# Minibinder variants against Cmr5

The target was the CRISPR type III-B/RAMP module-associated protein Cmr5 from an Oscillospiraceae bacterium.

Target sequence: MYSDSDIKIAGSKPSRDIEKRREKTAAPNVPNKEKTENAKALGKRVALEFIRDSKDSSFPDENEDFEMAAQRRLLLSFTATVGFEQFCPDDTLCGIAQKSFIDTVKKEDNGLYKASSDTGAFSFYYLAYRRGSEIDRRIGQTFAMLCSHDGDPVYQELGEALYCWFLSVVKKAATELNLK

Starting binder sequence: MSALEKLKEALKNFDPDKVEEQVEVALEFLKEVGLEKYKESVKKAGKLGANELRMIASAVLRIGKNE

The predicted pose of the binder on its target:
């Protein structure tokens, strides 16, 4: 069952106040300074892992038309965004983590920031995400489609694996930073 | 050399003329770290092309190191 019904724009914060995100919000009257710094650290850590993966999966001899590399970067950027929504305790800390992620990617690899800001790809991933069940598999199917390999089980499984892996990176970091 | 180190080296020195050999390196890694559910996709990626193999091998390396 969907807990997030909004269409998400690349790099944008969730704009809708949904019941599950409200249920995650502690009712702080004053921002917790430690939690604010930890949300910034979360965004930075995830950004650095995103940048590292982009460099490690860039091959000098790869075909310029090889869409899988471009779509890998888009999928991981999307996954970071929904990971902050899932694992931050409230919308304020989610927004801080998201801004920190974007700022770090812009600063450290502006080309990657631009390559990972495709609003069309994000719309397709959010349609899959909002289905609520079998999200991992539906994300993988979307990845294969965006790679121009619709229905290809190798592309589908790669997309699913990348999503599940990078979501776990966000979850682990949020846990270590006492946000989850 | 461990299966992890062999896979890292194969990706660092990836040779598109040795796809079958590099598939076997990735398969041994999957077995060592308990990611055998990706076995068929690795085999098929090797038949699709060198770039597909490199992409899936780099992904399972990251998954295996993270888990």
């Amino acid at each position: 069952m969907y807990s997030d019904s909004d269409i998400k724009i690349a790099g944008s914060k969730p704009s809708r106040d949904i019941e599950k995100r409200r249920e995650k919000t502690a009712a702080p009257n004053v921002p917790n300074k430690e939690k604010t710094e930890n949300a910034k650290a979360l965004g930075k850590r995830v950004a650095l892992e995103f940048i590292r993966d982009s460099k490690d999966s860039s091959f000098p001899d790869e075909n310029e038309d090889f869409e899988m590399a471009a779509q890998r970067r888009l999928l991981l950027s999307f996954t970071a965004t929904v990971g902050f929504e899932q694992f931050c305790p409230d919308d304020t800390l989610c927004g801080i983590a998201q801004k920190s992620f974007i700022d770090t990617v812009k600063k450290e690899d502006n080309g990657l920031y631009k390559a990972s800001s495709d609003t069309g790809a994000f719309s397709f991933y959010y349609l899959a995400y909002r289905r609520g069940s079998e999200i991992d598999r539906r994300i993988g199917q979307t990845f294969a489609m965006l790679c121009s390999h619709d229905g290809d089980p190798v592309y589908q499984e790669l997309g699913e694996a990348l999503y599940c892996w990078f979501l776990s990176v966000v979850k682990k970091a949020a846990t270590e930073l006492n946000l989850k | 050399m461990s299966a992890l180190e062999k896979l890292k080296e194969a990706l660092k020195n990836f040779d598109p003329d040795k796809v079958e050999e590099q598939v076997e390196v990735a398969l041994e890694f999957l077995k060592e770290v308990g990611l055998e559910k990706y076995k068929e996709s690795v085999k098929k990626a090797g038949k699709l092309g060198a770039n597909e193999l490199r992409m899936i091998a780099s992904a399972v390396l990251r998954i295996g190191k993270n888990e």

All structures and changes in binding described here were predicted by computation, and none was measured.

## Helix 4 beside target Phe59 and Trp165

The first design, Arg54→Asn in the binder's helix 4, was inferior by the score to the starting sequence. Arg54 had rested against Phe59 in a target loop, and the asparagine variant could not be placed reliably. Asparagine is much shorter and carries no charge, so it may have been unable to reach the loop as arginine did.

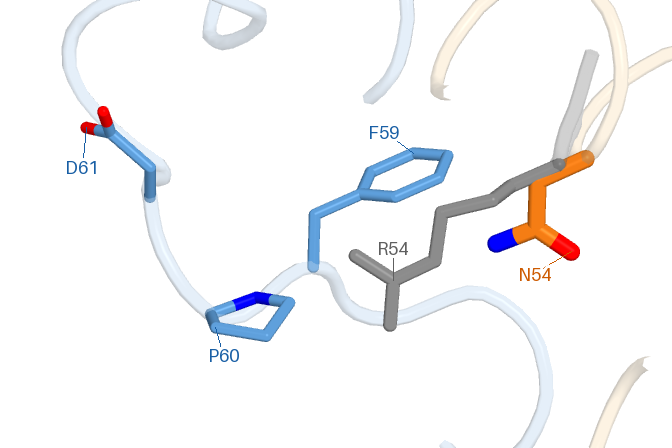
Arg54→Asn near target Phe59, Pro60 and Asp61, with the old side chain in gray, the new one in orange and the target's residues in blue. Each close-up shows one of several predicted models, with close polar atoms joined by dashes; the text follows the consensus of the predictions, so the two can differ.

Farther along helix 4, Ile63→Trp was computed to be strongly unfavorable. The isoleucine had sat against target Ala161 and Trp165, and no dependable arrangement emerged for its replacement. Both side chains are hydrophobic, which suggests that the trouble lay in fitting a large indole ring against the target helix.

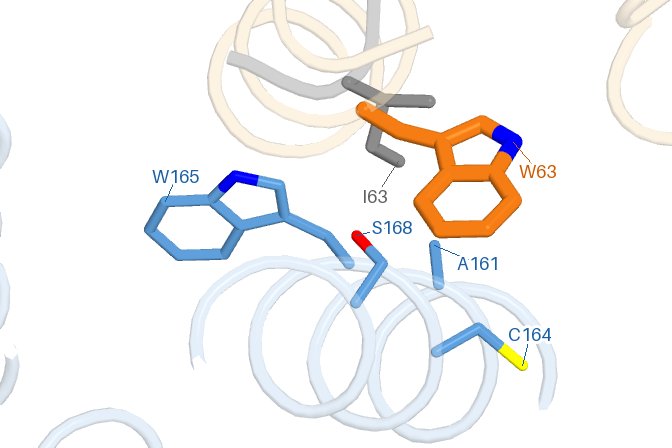
Ile63→Trp with target Ala161, Cys164, Trp165 and Ser168.

A design with Arg62→Tyr was far inferior by the score. In the parent sequence, this helix 4 arginine formed salt bridges with target Asp53 and Asp56 and leaned on Trp165. The variant's placement was uncertain, leaving the cause open, though a rigid aromatic ring may have been too bulky beside the target's tryptophan.

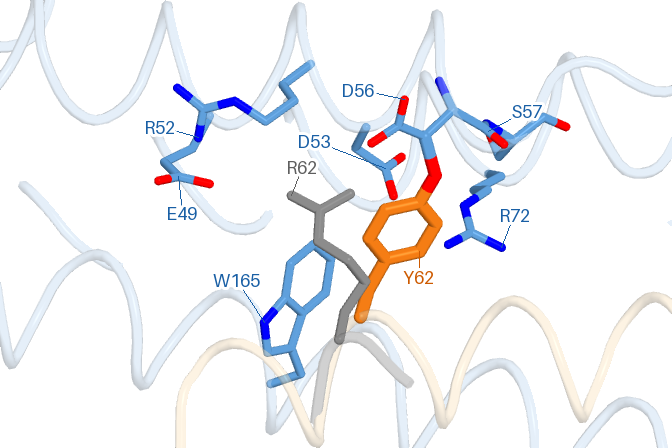
Arg62→Tyr among target residues including Asp53, Asp56, Arg72 and Trp165.

Back at binder position 54, Arg54→Tyr was computed to be highly unfavorable. A tyrosine could in principle stack on target Phe59, the arginine's partner, but the prediction gave no trustworthy complex. An aromatic ring was apparently no substitute for a long, flexible, charged side chain.

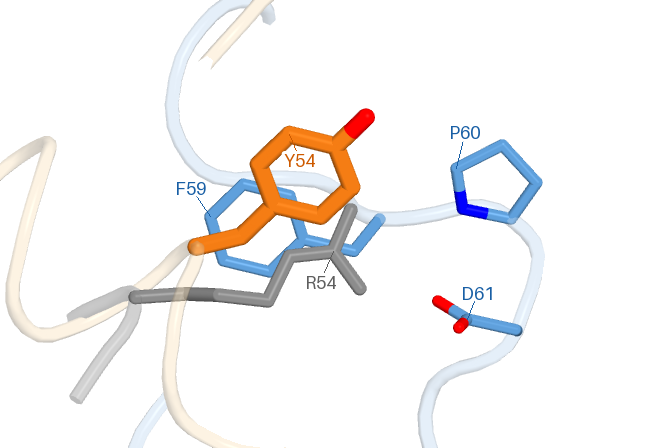
Arg54→Tyr laid onto the parent's pose, with target Phe59, Pro60 and Asp61.

## Helix 3, the binder's loops and the Phe59 contact

In the binder's helix 3, Lys44→Ile gave a design far inferior by the score. Lys44 had lain against target Val154, while the isoleucine variant had no well-defined position on the target. Lysine can offer its carbon chain to a hydrophobic neighbor and keep its polar tip in water, an arrangement that a short, branched, nonpolar residue probably could not reproduce.

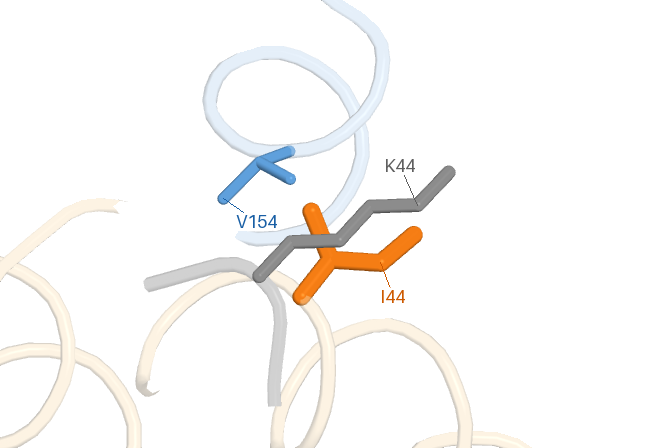
Lys44→Ile beside target Val154.

Glu67→Gln, at the binder's C-terminus, was computed to be favorable, and the swap became part of the parent sequence. Neither residue made a lasting contact with the target, so the contacts did not explain the gain. One possibility is that removing a negative charge eased long-range repulsion from a site rich in acidic residues.

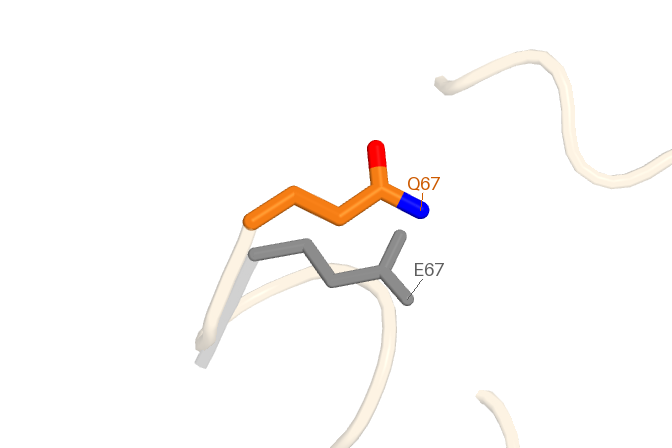
Glu67→Gln, with no target residue close enough to be drawn.

Against this new parent sequence, Arg54→Lys in helix 4 was far inferior by the score. Lysine kept the contact with target Phe59 and added a hydrogen bond to the backbone of target Ser58, so the contacts alone gave no reason for the drop. Because the positive charge was also retained, the position appeared to depend on arginine's extra reach or its flat guanidinium group.

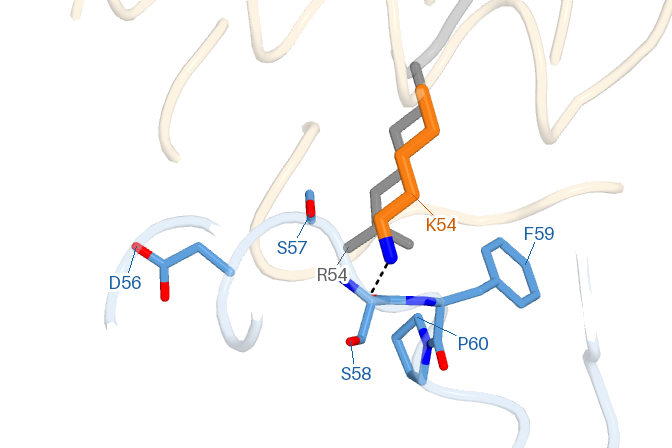
Arg54→Lys with target Asp56, Ser57, Ser58, Phe59 and Pro60.

The helix 3 swap Tyr38→Ile was computed to be very unfavorable. Tyr38 had covered target Glu157 and Ala161, a helical turn apart, and the variant could not be modelled with confidence. Isoleucine probably lacked the length and broad face needed to span that stretch, and it also had no polar tip.

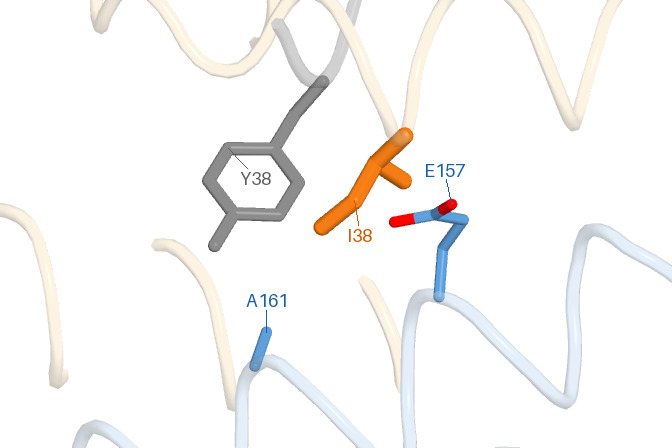
Tyr38→Ile with target Glu157 and Ala161.

Phe14→Val, in a binder loop, left the design far inferior by the score. Phe14 had only grazed target Phe59, and valine made no persistent contact. Elsewhere, binder Leu48 lost its packing against target Val154, as did binder Glu52 against target Tyr155. These indirect losses suggest that the phenylalanine helped hold the binder's helices in position.

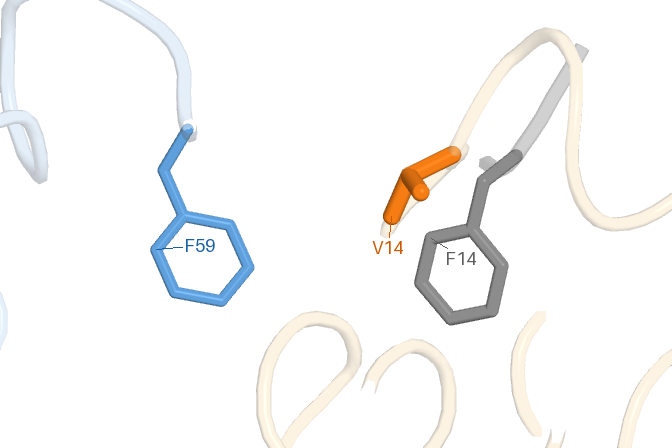
Phe14→Val near target Phe59.

Shortening a helix 3 side chain with Leu48→Val was computed to be strongly unfavorable. Leucine had reached target Val154, whereas valine had no steady partner, and binder Met55 also lost a contact with target Ser57. The missing reach was a likely cause, and valine's lower preference for helices may have added to it.

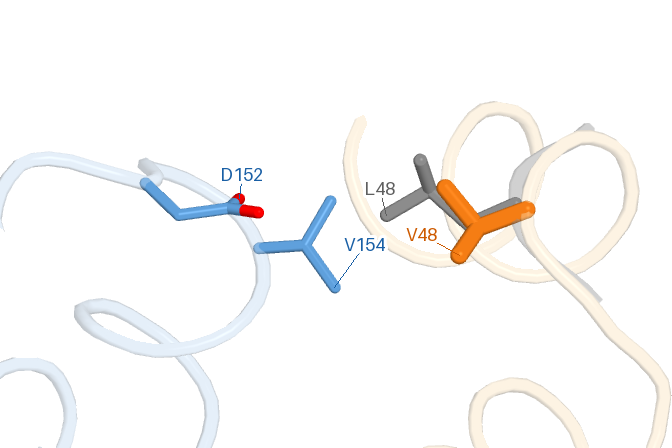
Leu48→Val with target Asp152 and Val154.

By the score, Tyr38→Phe was far inferior to the parent sequence. The swap removed only the hydroxyl from the ring that had lain over target Glu157 and Ala161, yet no reliable complex was predicted. Together with the isoleucine result, this pointed to a role for the hydroxyl, although no hydrogen bond from Tyr38 to the target was seen that would account for it.

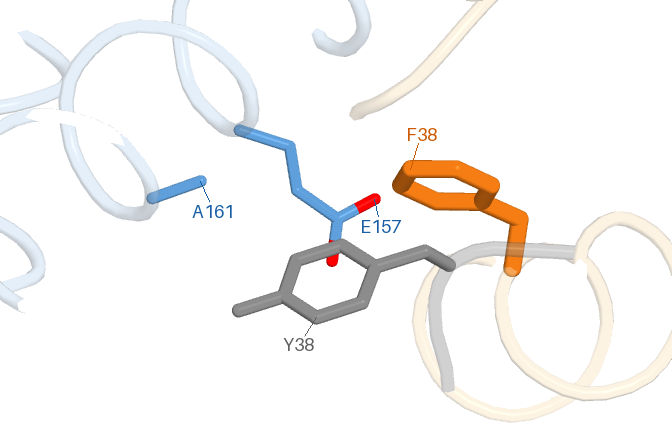
Tyr38→Phe laid onto the parent's pose, with target Glu157 and Ala161.

## The charged side chains of helix 4

The design carrying Arg62→Ala was superior by the score and became the parent sequence, with Gln67 retained. The arginine had formed salt bridges with target Asp53 and Asp56, but it had also sat close to the positive charge of target Arg72. Alanine kept only the packing against target Trp165, and binder Met55 lost its contact with target Ser57.

Relief of the repulsion plausibly outweighed the lost salt bridges, which often contribute little when exposed to water. Tyrosine had also removed the charge here and fared much worse, so alanine's small size or its strong preference for helices probably mattered too.

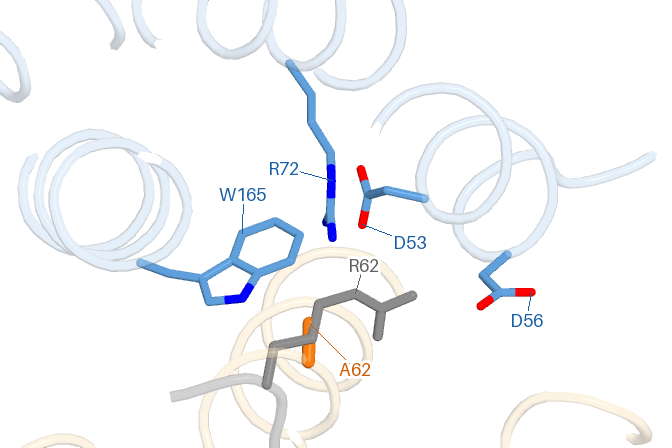
Arg62→Ala with target Asp53, Asp56, Arg72 and Trp165.

On that background, Arg54→Gln was computed to be highly unfavorable. In the parent's model, Arg54 lay against target Phe59 and also formed a salt bridge with target Asp61. Neutral glutamine could not supply that charge pair, and the variant's position was unresolved. With asparagine, tyrosine and lysine also inferior, arginine's combination of length, shape and charge seemed to be what suited this loop.

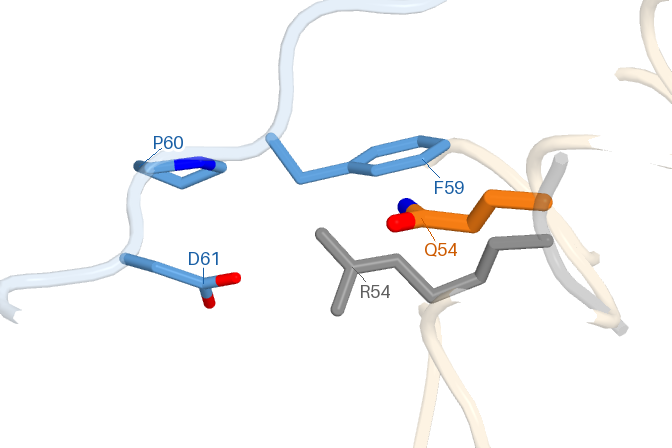
Arg54→Gln laid onto the parent's pose, with target Phe59, Pro60 and Asp61.

Glu52→Gln produced a design far inferior by the score. Glutamine preserved the hydrogen bond and packing with target Tyr155 but no longer touched target Met68. Binder Asn51 and Met55 both lost contact with target Phe66, while Asn51 gained a hydrogen bond to target Glu64. A charged carboxylate generally accepts a stronger hydrogen bond from tyrosine than an amide does, which, along with the altered packing, may explain the result.

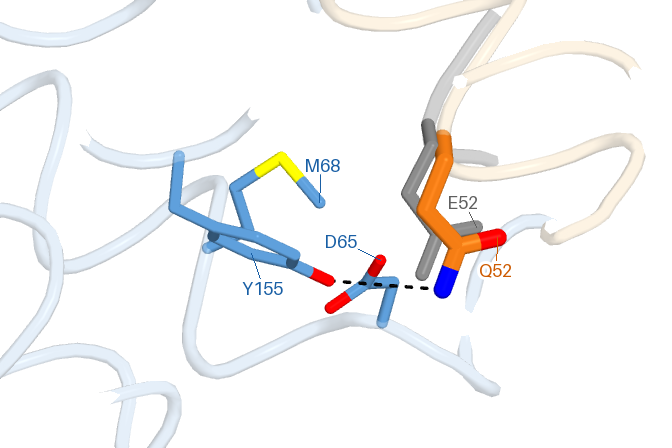
Glu52→Gln with target Asp65, Met68 and Tyr155.

## The target helix from Val154 to Leu158

In the binder's helix 3, Ser41→Glu was computed to be very unfavorable. Serine had made a hydrogen bond to target Glu157, and the variant yielded no convincing complex. The swap replaced a small hydrogen-bond donor with a larger acid, which would be expected to repel the target's glutamate.

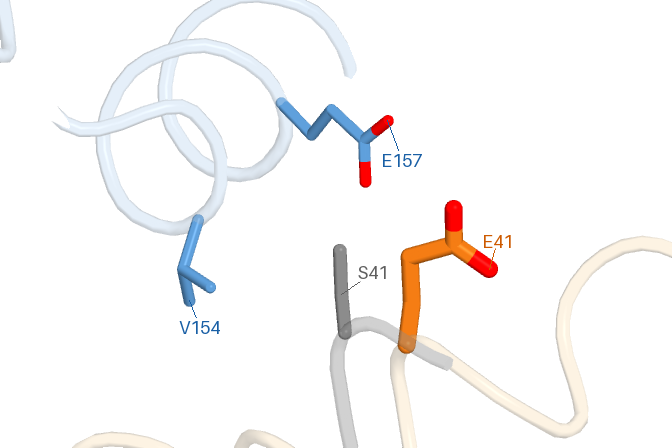
Ser41→Glu with target Val154 and Glu157.

The helix 4 swap Ile56→Asn was inferior by the score. Isoleucine had packed against target Leu158, whereas asparagine only brushed that residue and Val154, and binder Tyr38 lost its contact with target Glu157. A small polar amide was probably a poor match for this hydrophobic patch.

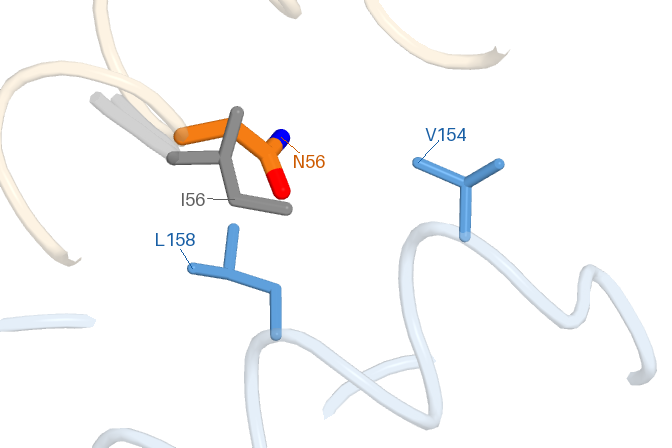
Ile56→Asn with target Val154 and Leu158.

At the same position, Ile56→Phe was computed to be favorable, and it joined Ala62 and Gln67 in the parent sequence. The ring kept the contact with target Leu158 and extended to Val154 and Glu157, although binder Asn51 and Met55 lost their packing against target Phe66. Set beside the asparagine result, this suggested that the patch rewarded broader hydrophobic coverage. It also implied that losing the Phe66 contacts was not enough to explain the Glu52→Gln outcome.

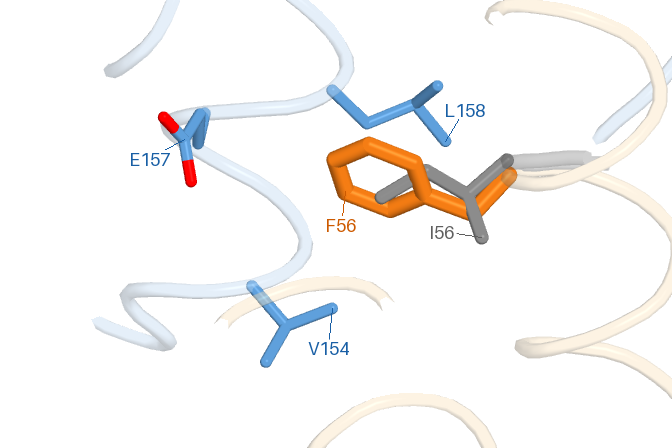
Ile56→Phe with target Val154, Glu157 and Leu158.

Lys44→Gln in helix 3 was about level with the parent sequence by the score, and it was not carried forward. Glutamine made only glancing contact with target Val154, where lysine had packed more fully. The positive charge therefore seemed dispensable, and the earlier isoleucine result more likely reflected branching or the loss of a polar tip.

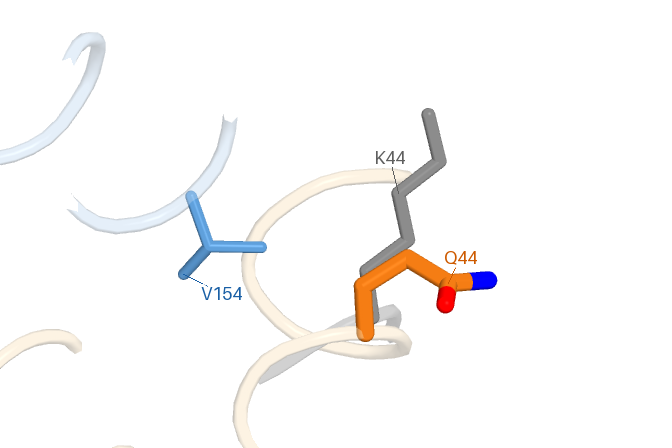
Lys44→Gln beside target Val154.

## The interface as a whole

The best design of the series combined Ile56→Phe, Arg62→Ala and Glu67→Gln. It was far superior to the starting sequence by the score, and its interface was predicted with confidence.

Best binder sequence: MSALEKLKEALKNFDPDKVEEQVEVALEFLKEVGLEKYKESVKKAGKLGANELRMFASAVLAIGKNQ

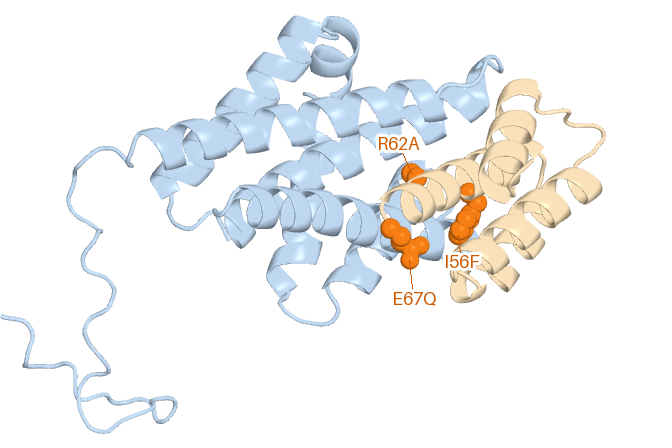
The whole final complex, with the target in pale blue, the binder in pale orange and the side chains that differ from the start (Phe56, Ala62 and Gln67) as orange spheres.

The predictions favored a binder whose helices 3 and 4 covered the target helix running from Val154 to Ser168 with closely fitted side chains. On the binder, that meant tyrosine with its hydroxyl at 38, leucine's reach at 48, a broad hydrophobic ring at 56, a small neutral residue at 62 and isoleucine rather than tryptophan at 63. The preferred polar residues were Ser41 for target Glu157, Glu52 for target Tyr155 and, over every alternative tried, Arg54 for the target's Phe59 loop. Binder position 44 accepted either lysine or glutamine, both flexible and polar.

Outside the main contact surface, the predictions favored keeping binder Phe14 and ending the chain with glutamine. Binder Met55 lay against target Phe59, Met68 and Arg72, and binder Ala59 against target Leu162, while binder Asn51, Ser58 and Asn66 formed hydrogen bonds to target Glu64, Arg72 and Ser168, respectively. None of these five positions was varied, so their preferences remained untested.

The changes to avoid in the binder, as computed, were bulky aromatics at 62 and 63, an acid at 41, a small polar residue at 56, and short branched replacements at 14, 38, 44 and 48. Even the conservative swaps Tyr38→Phe, Glu52→Gln and Arg54→Lys carried large predicted costs.